Interviewer: Which surface of the target does the binder cover?

Designer: An exposed patch of β-strands and the chain's N-terminus, beside a positively charged helix and loop. The target is a UreE C-terminal domain-containing urease accessory protein from Verrucomicrobiota. Every structure and outcome here is computed by comparing predicted interfaces, not measured.

Interviewer: The target sequence is MHLITTHFHDIPESKTRIPLKIDRRKLAKRRFRATADDGTDFGFDLPHPLKHGTPFHQTDEAVYLIDQAPEPVLRIEIADAEQAALYGWMIGNMHFKAAFESNAILAEDDPAVRQMLERSDIPFEEATAVFQPPSNAAAHHHH

The starting 67-residue minibinder is SKEEKKIIAIILRAIIKELKKILKELKKTLKSGGKGKYGGMTKDELEDAIDDTEFYIFFFEFKLAKL

The predicted pose of the binder on its target:
């Protein structure tokens, strides 16, 4: 059993990578308990939530990484920055989260978002992805 | 001191025991679809409470092991 209060950035190439599978809801917490794929038990007491792919523990032989579970998303292809800005604004105006890729927007798979896209004649695909919307910037109320 | 560690260990074991009782009731309420002691909580609230309770059980077990 290990208590994790920090993380690190460099992933040693010589070590076996052991995933800790976790969903986005639990990963967003600063405090949680989770078990890695090898059965190793961890408690997390963090100043900030960890992101997918983050190394958090290592031994001589292994490095342990956050492996965020994929989830249902709506994938919307974008042609340019102007279209990205418009679609991102539309989703955010509805108070739903969006993630941004180089040529697509991922949105929460919610009936309201589907209906908006259909009414606007915006093509989308159902997909499964590691969903990483901006956590604080998009939902942040500046004070 | 050795005597202080002994008293702390007794307290930690008691806290862990109570948290395990709470966890059992939370899981029972979730599994039954909201019937039970915590039936006033939503599914999301029950899941968050379960996660929090599991963390604190881990935390106090970790502290106990470090005595």

All substitutions are in the binder. The first round pairs E47D with D48E. Its Glu47 grazes the target's Arg25, and its Asp48 forms salt bridges with Arg25 and Lys29. Before I order this, is it predicted to hurt binding?

Designer: No, it is essentially neutral, so the start remains the running best. Asp47 makes no lasting contact, and Glu48 keeps the Lys29 bridge, which apparently suffices.

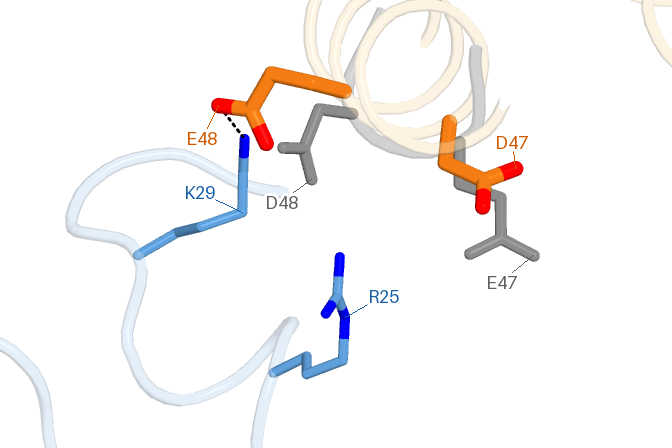
E47D and D48E near Arg25 and Lys29, with old side chains gray, new ones orange and target residues blue. Only one of the repeated predictions is pictured each time, with dashes for its possible hydrogen bonds; some don't hold up in repeat predictions, and the text doesn't count them.

Interviewer: With D51Y and E54D, Asp51 bridges the target's Arg25 and Lys26, and Glu54 rests against its Arg33. Is this a poorer predicted binder?

Designer: No, an equivalent one, and it isn't kept. Tyr51 lies against Lys26 and Lys29, Asp54 bridges Arg33, and binder Asp44 gains a backbone hydrogen bond to Arg25. These may offset the lost bridges.

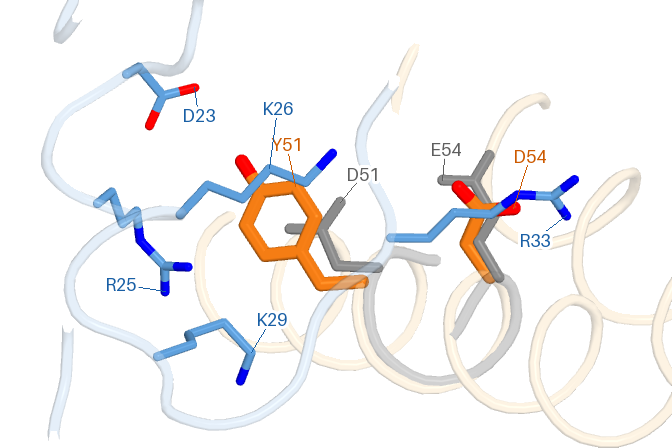
D51Y and E54D with target Arg25, Lys26, Lys29 and Arg33.

Interviewer: Take D51K, F55L and F58L. Besides Asp51's bridges, Phe55 covers target Arg31, Phe32 and Gly43 through Asp45, while Phe58 covers Met1 through Leu3, Arg33 and Asp41 through Gly43. Do they strengthen the modelled hold?

Designer: No, it gets far weaker, with no reliable placement. Lysine probably meets repulsion, and leucines cover less strand surface than rings.

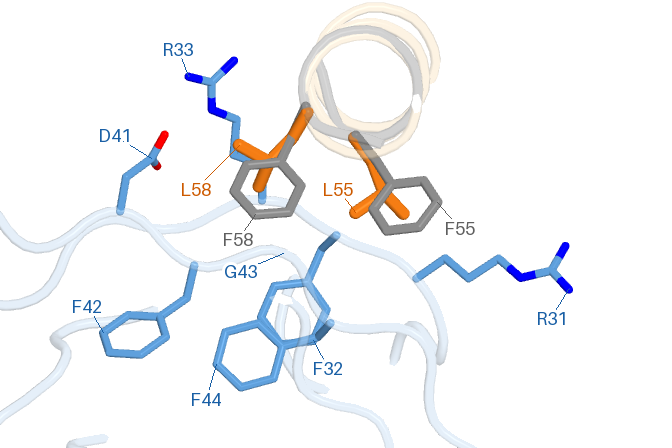
F55L and F58L overlaid on the earlier pose, near target Phe32, Arg33 and Gly43.

Interviewer: D51R again replaces the bridging aspartate, and E61I a glutamate skimming target Met1 and Arg33. Is that predicted to be favourable?

Designer: No, strongly unfavourable, and the binder's position becomes uncertain. I suspect arginine is repelled by the positive patch, though E61I may contribute.

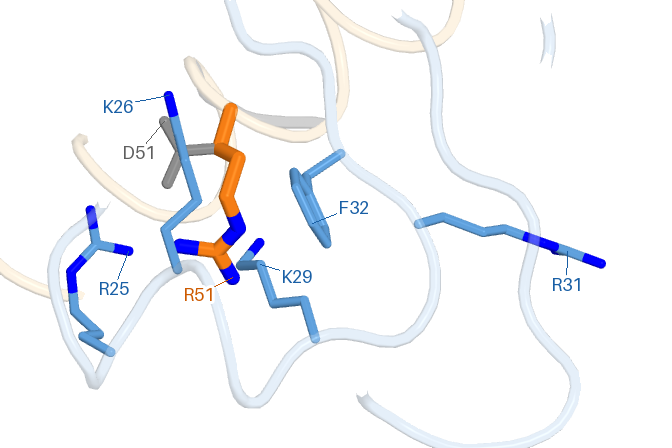
D51R overlaid on the earlier pose, near target Arg25, Lys26 and Lys29.

Interviewer: F58E and F62D replace the ring over the strands and another on target Met1 and Leu3. Should I expect binding to suffer?

Designer: Yes, badly, and no convincing complex emerges. Burying acids against these greasy side chains is probably costly.

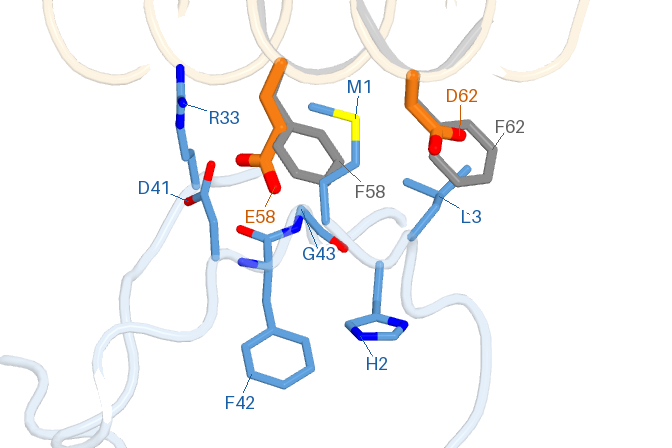
F58E and F62D overlaid on the earlier pose, near target Met1, Leu3 and Asp41.

Interviewer: With E47L and F62Y, Glu47 hardly reaches Arg25, and Phe62 sits on Met1 and Leu3. Is this a poorer predicted binder?

Designer: No, a better one, and it becomes the running best. Leu47 packs against Arg25, plausibly along its hydrocarbon stem, while Tyr62 preserves the ring's contacts. Either could be responsible.

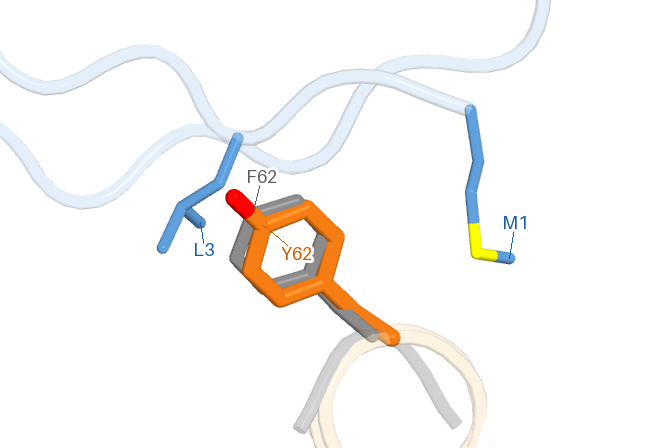
F62Y with target Met1 and Leu3.

Interviewer: F55L and I57F change a ring on the strands and an isoleucine brushing target Arg33. Does the modelled hold strengthen?

Designer: No, it weakens. Leu55 keeps Arg31 and Phe32 but loses Gly43 through Asp45, suggesting it is too small. Phe57 still only brushes Arg33, and binder Asp52 loses its bridge to target Lys29.

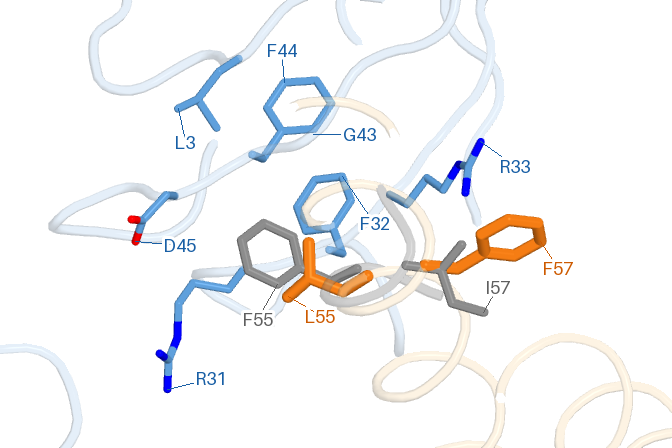
F55L and I57F with target Arg31, Phe32, Arg33 and Asp45.

Interviewer: Consider L47Q, E54A and Y62D. Leu47 touches Arg25, Glu54 now bridges Lys26 while resting on Arg33, and Tyr62 covers Met1 and Leu3. Favourable, by prediction?

Designer: No, very unfavourable, with no trustworthy pose. Losing both hydrophobic packing and a salt bridge may explain it.

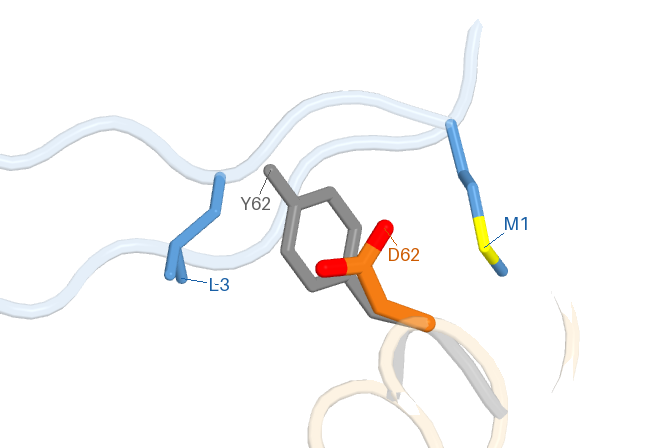
Y62D overlaid on the earlier pose, near target Met1 and Leu3.

Interviewer: F55Q and Y62W alter the rings on the target's Phe32 and Leu3, respectively. Before ordering, should I expect harm?

Designer: Yes, a great deal, and the binder finds no definite position. Glutamine likely replaces a flat hydrophobic face poorly. Tryptophan's own effect is unclear.

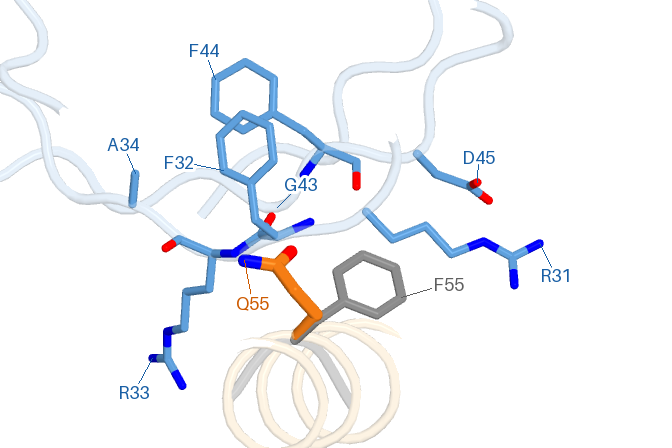
F55Q overlaid on the earlier pose, near target Arg31, Phe32 and Gly43.

Interviewer: F55I and F58L replace both rings lying on the strands. Is that a poorer predicted binder?

Designer: Yes, far poorer, without a dependable pose. Both stay hydrophobic, so size and shape seem to matter too.

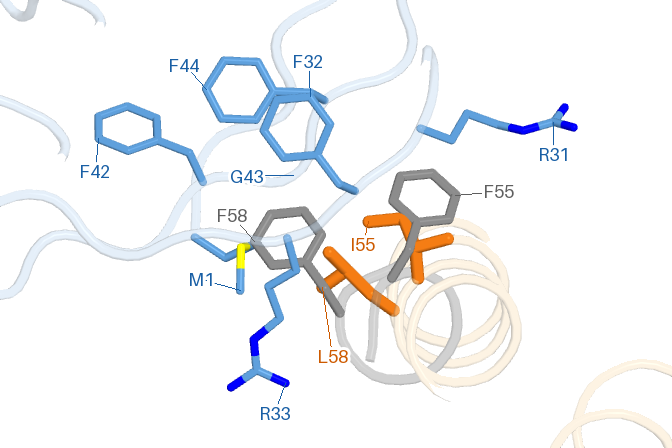
F55I and F58L with target Phe32, Arg33 and Gly43.

Interviewer: L47I, F55L and F58L change those rings plus the leucine on Arg25. Does the modelled hold tighten?

Designer: No, it loosens greatly, leaving the placement unresolved. Losing both rings is again the likely cause.

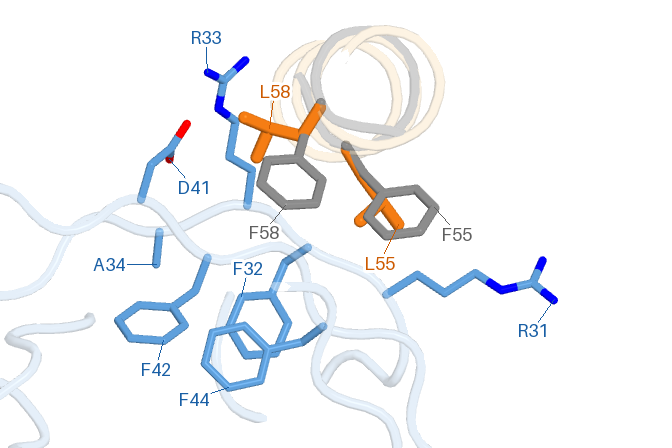
F55L and F58L overlaid on the earlier pose, near target Phe32, Arg33 and Phe42.

Interviewer: E54M and F55L replace the glutamate bridging Lys26 and the ring on Phe32. Is the prediction favourable?

Designer: No, sharply unfavourable, with no credible docking. F55L fared less badly alongside I57F, so losing the acid may compound the damage.

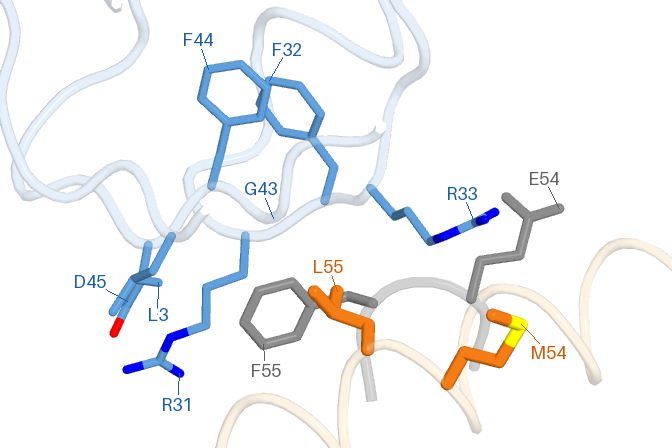
E54M and F55L with target Arg31, Phe32 and Arg33.

Interviewer: Now D52Y, T53V and A65K. Asp52 bridges Lys29, while Thr53 and Ala65 make no lasting target contact. Are they expected to hurt?

Designer: No, they help, giving a new running best. Lys65 reaches the target's Met1, perhaps extending the interface. Neither Tyr52 nor Val53 holds a contact, so any contribution from them is unexplained.

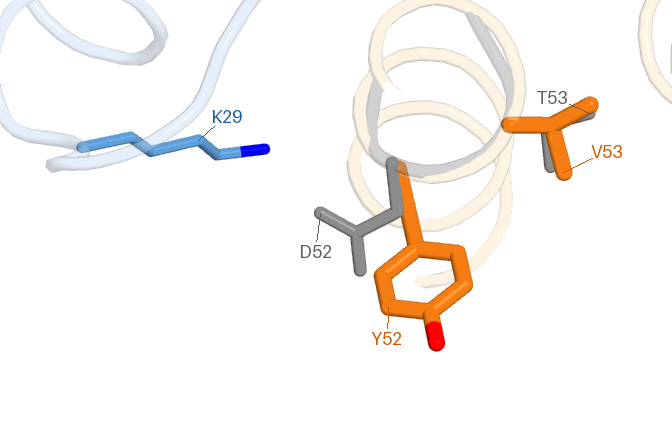
D52Y and T53V with target Lys29.

Interviewer: With D51Q and K65R, Asp51 now bridges Arg25, Lys26 and Lys29, and Lys65 touches Met1. A poorer predicted binder?

Designer: Yes, much poorer. Arg65 keeps Met1, and Gln51 hydrogen-bonds to Arg25 and the Arg31 backbone but forms no salt bridges. Lost charge may matter, although tyrosine was tolerated here alongside E54D, when Asp52 was still present.

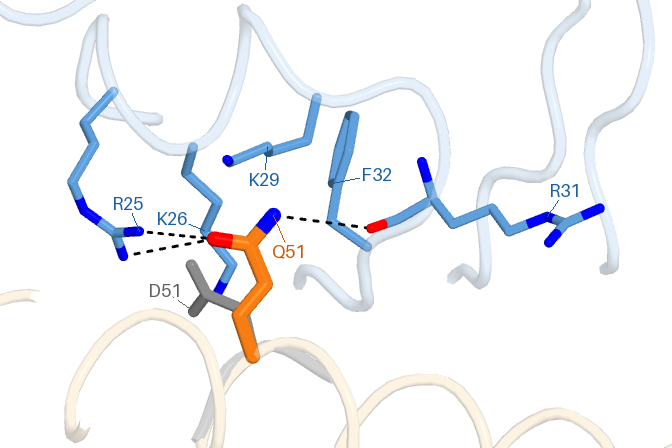
D51Q with target Arg25, Lys26, Lys29 and Arg31.

Interviewer: D48N, F55N and F58R replace an acid bridging Arg25 and Lys29, and both rings on the strands. Is the modelled hold stronger?

Designer: No, far weaker, with no settled arrangement. Charge pairing and hydrophobic cover presumably disappear together.

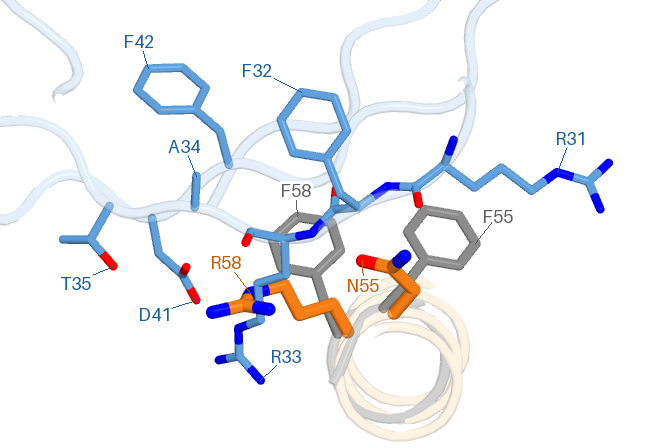
F55N and F58R overlaid on the earlier pose, near target Phe32, Arg33 and Asp41.

Interviewer: Consider L47E, D51E and Y62F. Leu47 now just grazes Arg25 and Lys29, Asp51 has its bridges, and Tyr62 covers Met1 and Leu3. Favourable, as computed?

Designer: No, markedly unfavourable. Glu47 hardly touches Arg25, Phe62 still packs, Glu51 misses Lys26, and binder Glu61 loses a bridge to Arg33. The longer acid may fit less well, but this also undoes an earlier winning pair.

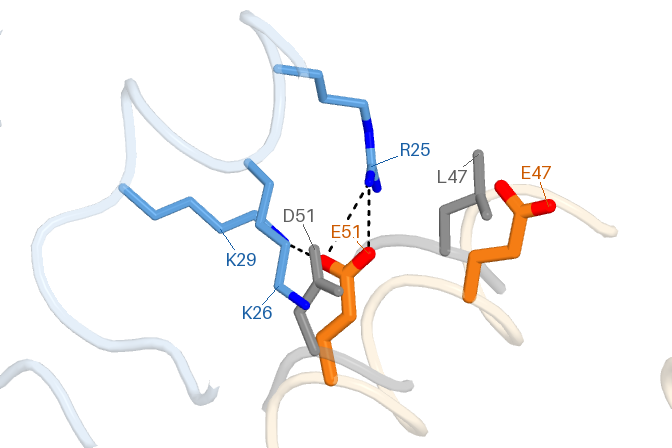
L47E and D51E with target Arg25, Lys26 and Lys29.

Interviewer: With F59M and F60Y, Phe59 touches target Leu3 and Phe60 has no stable contact. Before I order them, is harm predicted?

Designer: No, they help, and this becomes the running best. Met59 keeps Leu3, Tyr60 stays off the target, and Phe55 loses contact with target Phe44. The contacts don't explain the gain.

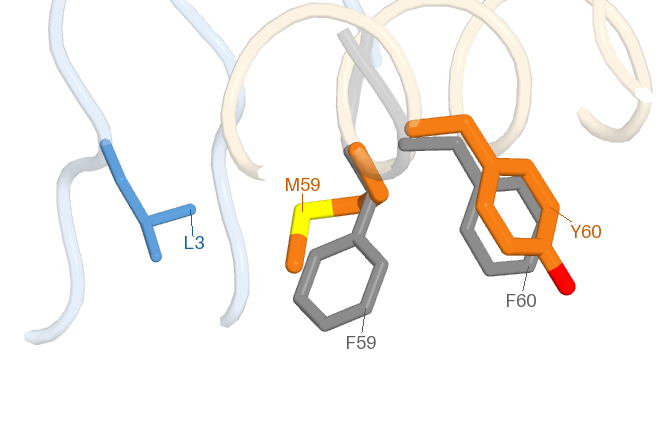
F59M and F60Y with target Leu3.

Interviewer: With F55W and F58Q, Phe55 covers Arg31, Phe32 and Asp45, and Phe58 retains its broad footprint. A poorer predicted binder?

Designer: Yes, by far, and its position is uncertain. Glutamine probably cannot replace the ring's packing, and tryptophan may crowd its site.

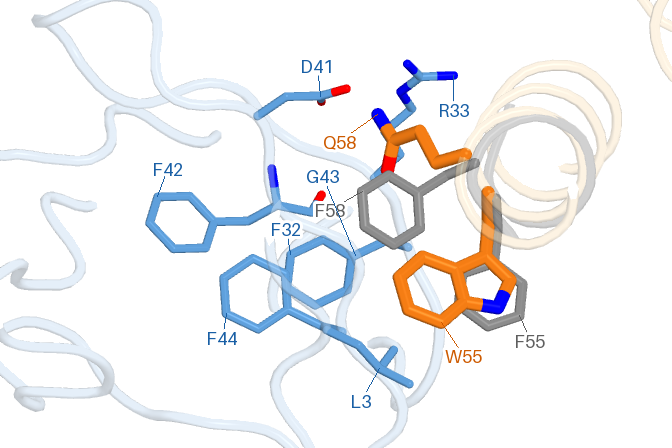
F55W and F58Q overlaid on the earlier pose, near target Leu3, Phe32 and Arg33.

Interviewer: Which design is best overall?

Designer: The one carrying E47L, D52Y, T53V, F59M, F60Y, F62Y and A65K. It has a confidently modelled interface and is predicted to bind far better than the start.

Its sequence is SKEEKKIIAIILRAIIKELKKILKELKKTLKSGGKGKYGGMTKDELLDAIDYVEFYIFMYEYKLKKL

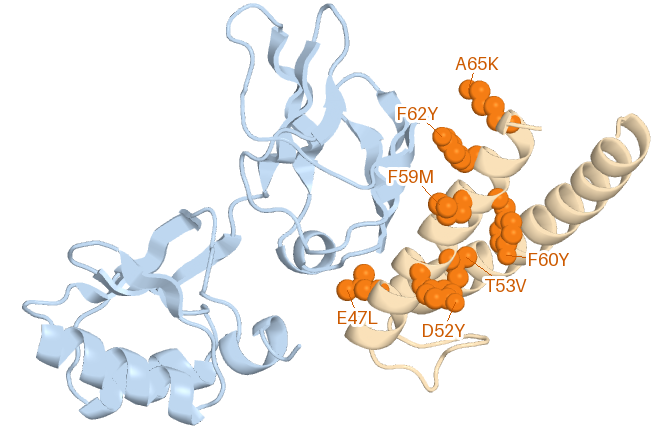
The final complex, with the target pale blue, the binder pale orange and side chains that differ from the start as orange spheres.

Interviewer: What does this target want from a binder?

Designer: The predictions favour one helix presenting rings to the strands and acids to the positive patch. On the binder, that means phenylalanine at 55 and 58, with Met59, Tyr62 and Lys65 against the target's Met1 and Leu3. Asp48, Asp51 and Glu54 pair with the target's Arg25, Lys26 and Lys29, Glu61 pairs with Arg33, and Leu47 leans on Arg25.

They disfavour smaller or polar residues at 55 and 58, aspartate at 62, and positive charge at 51, where glutamine and glutamate also fare badly. Every substitution came with others, so these preferences are inferred from combinations.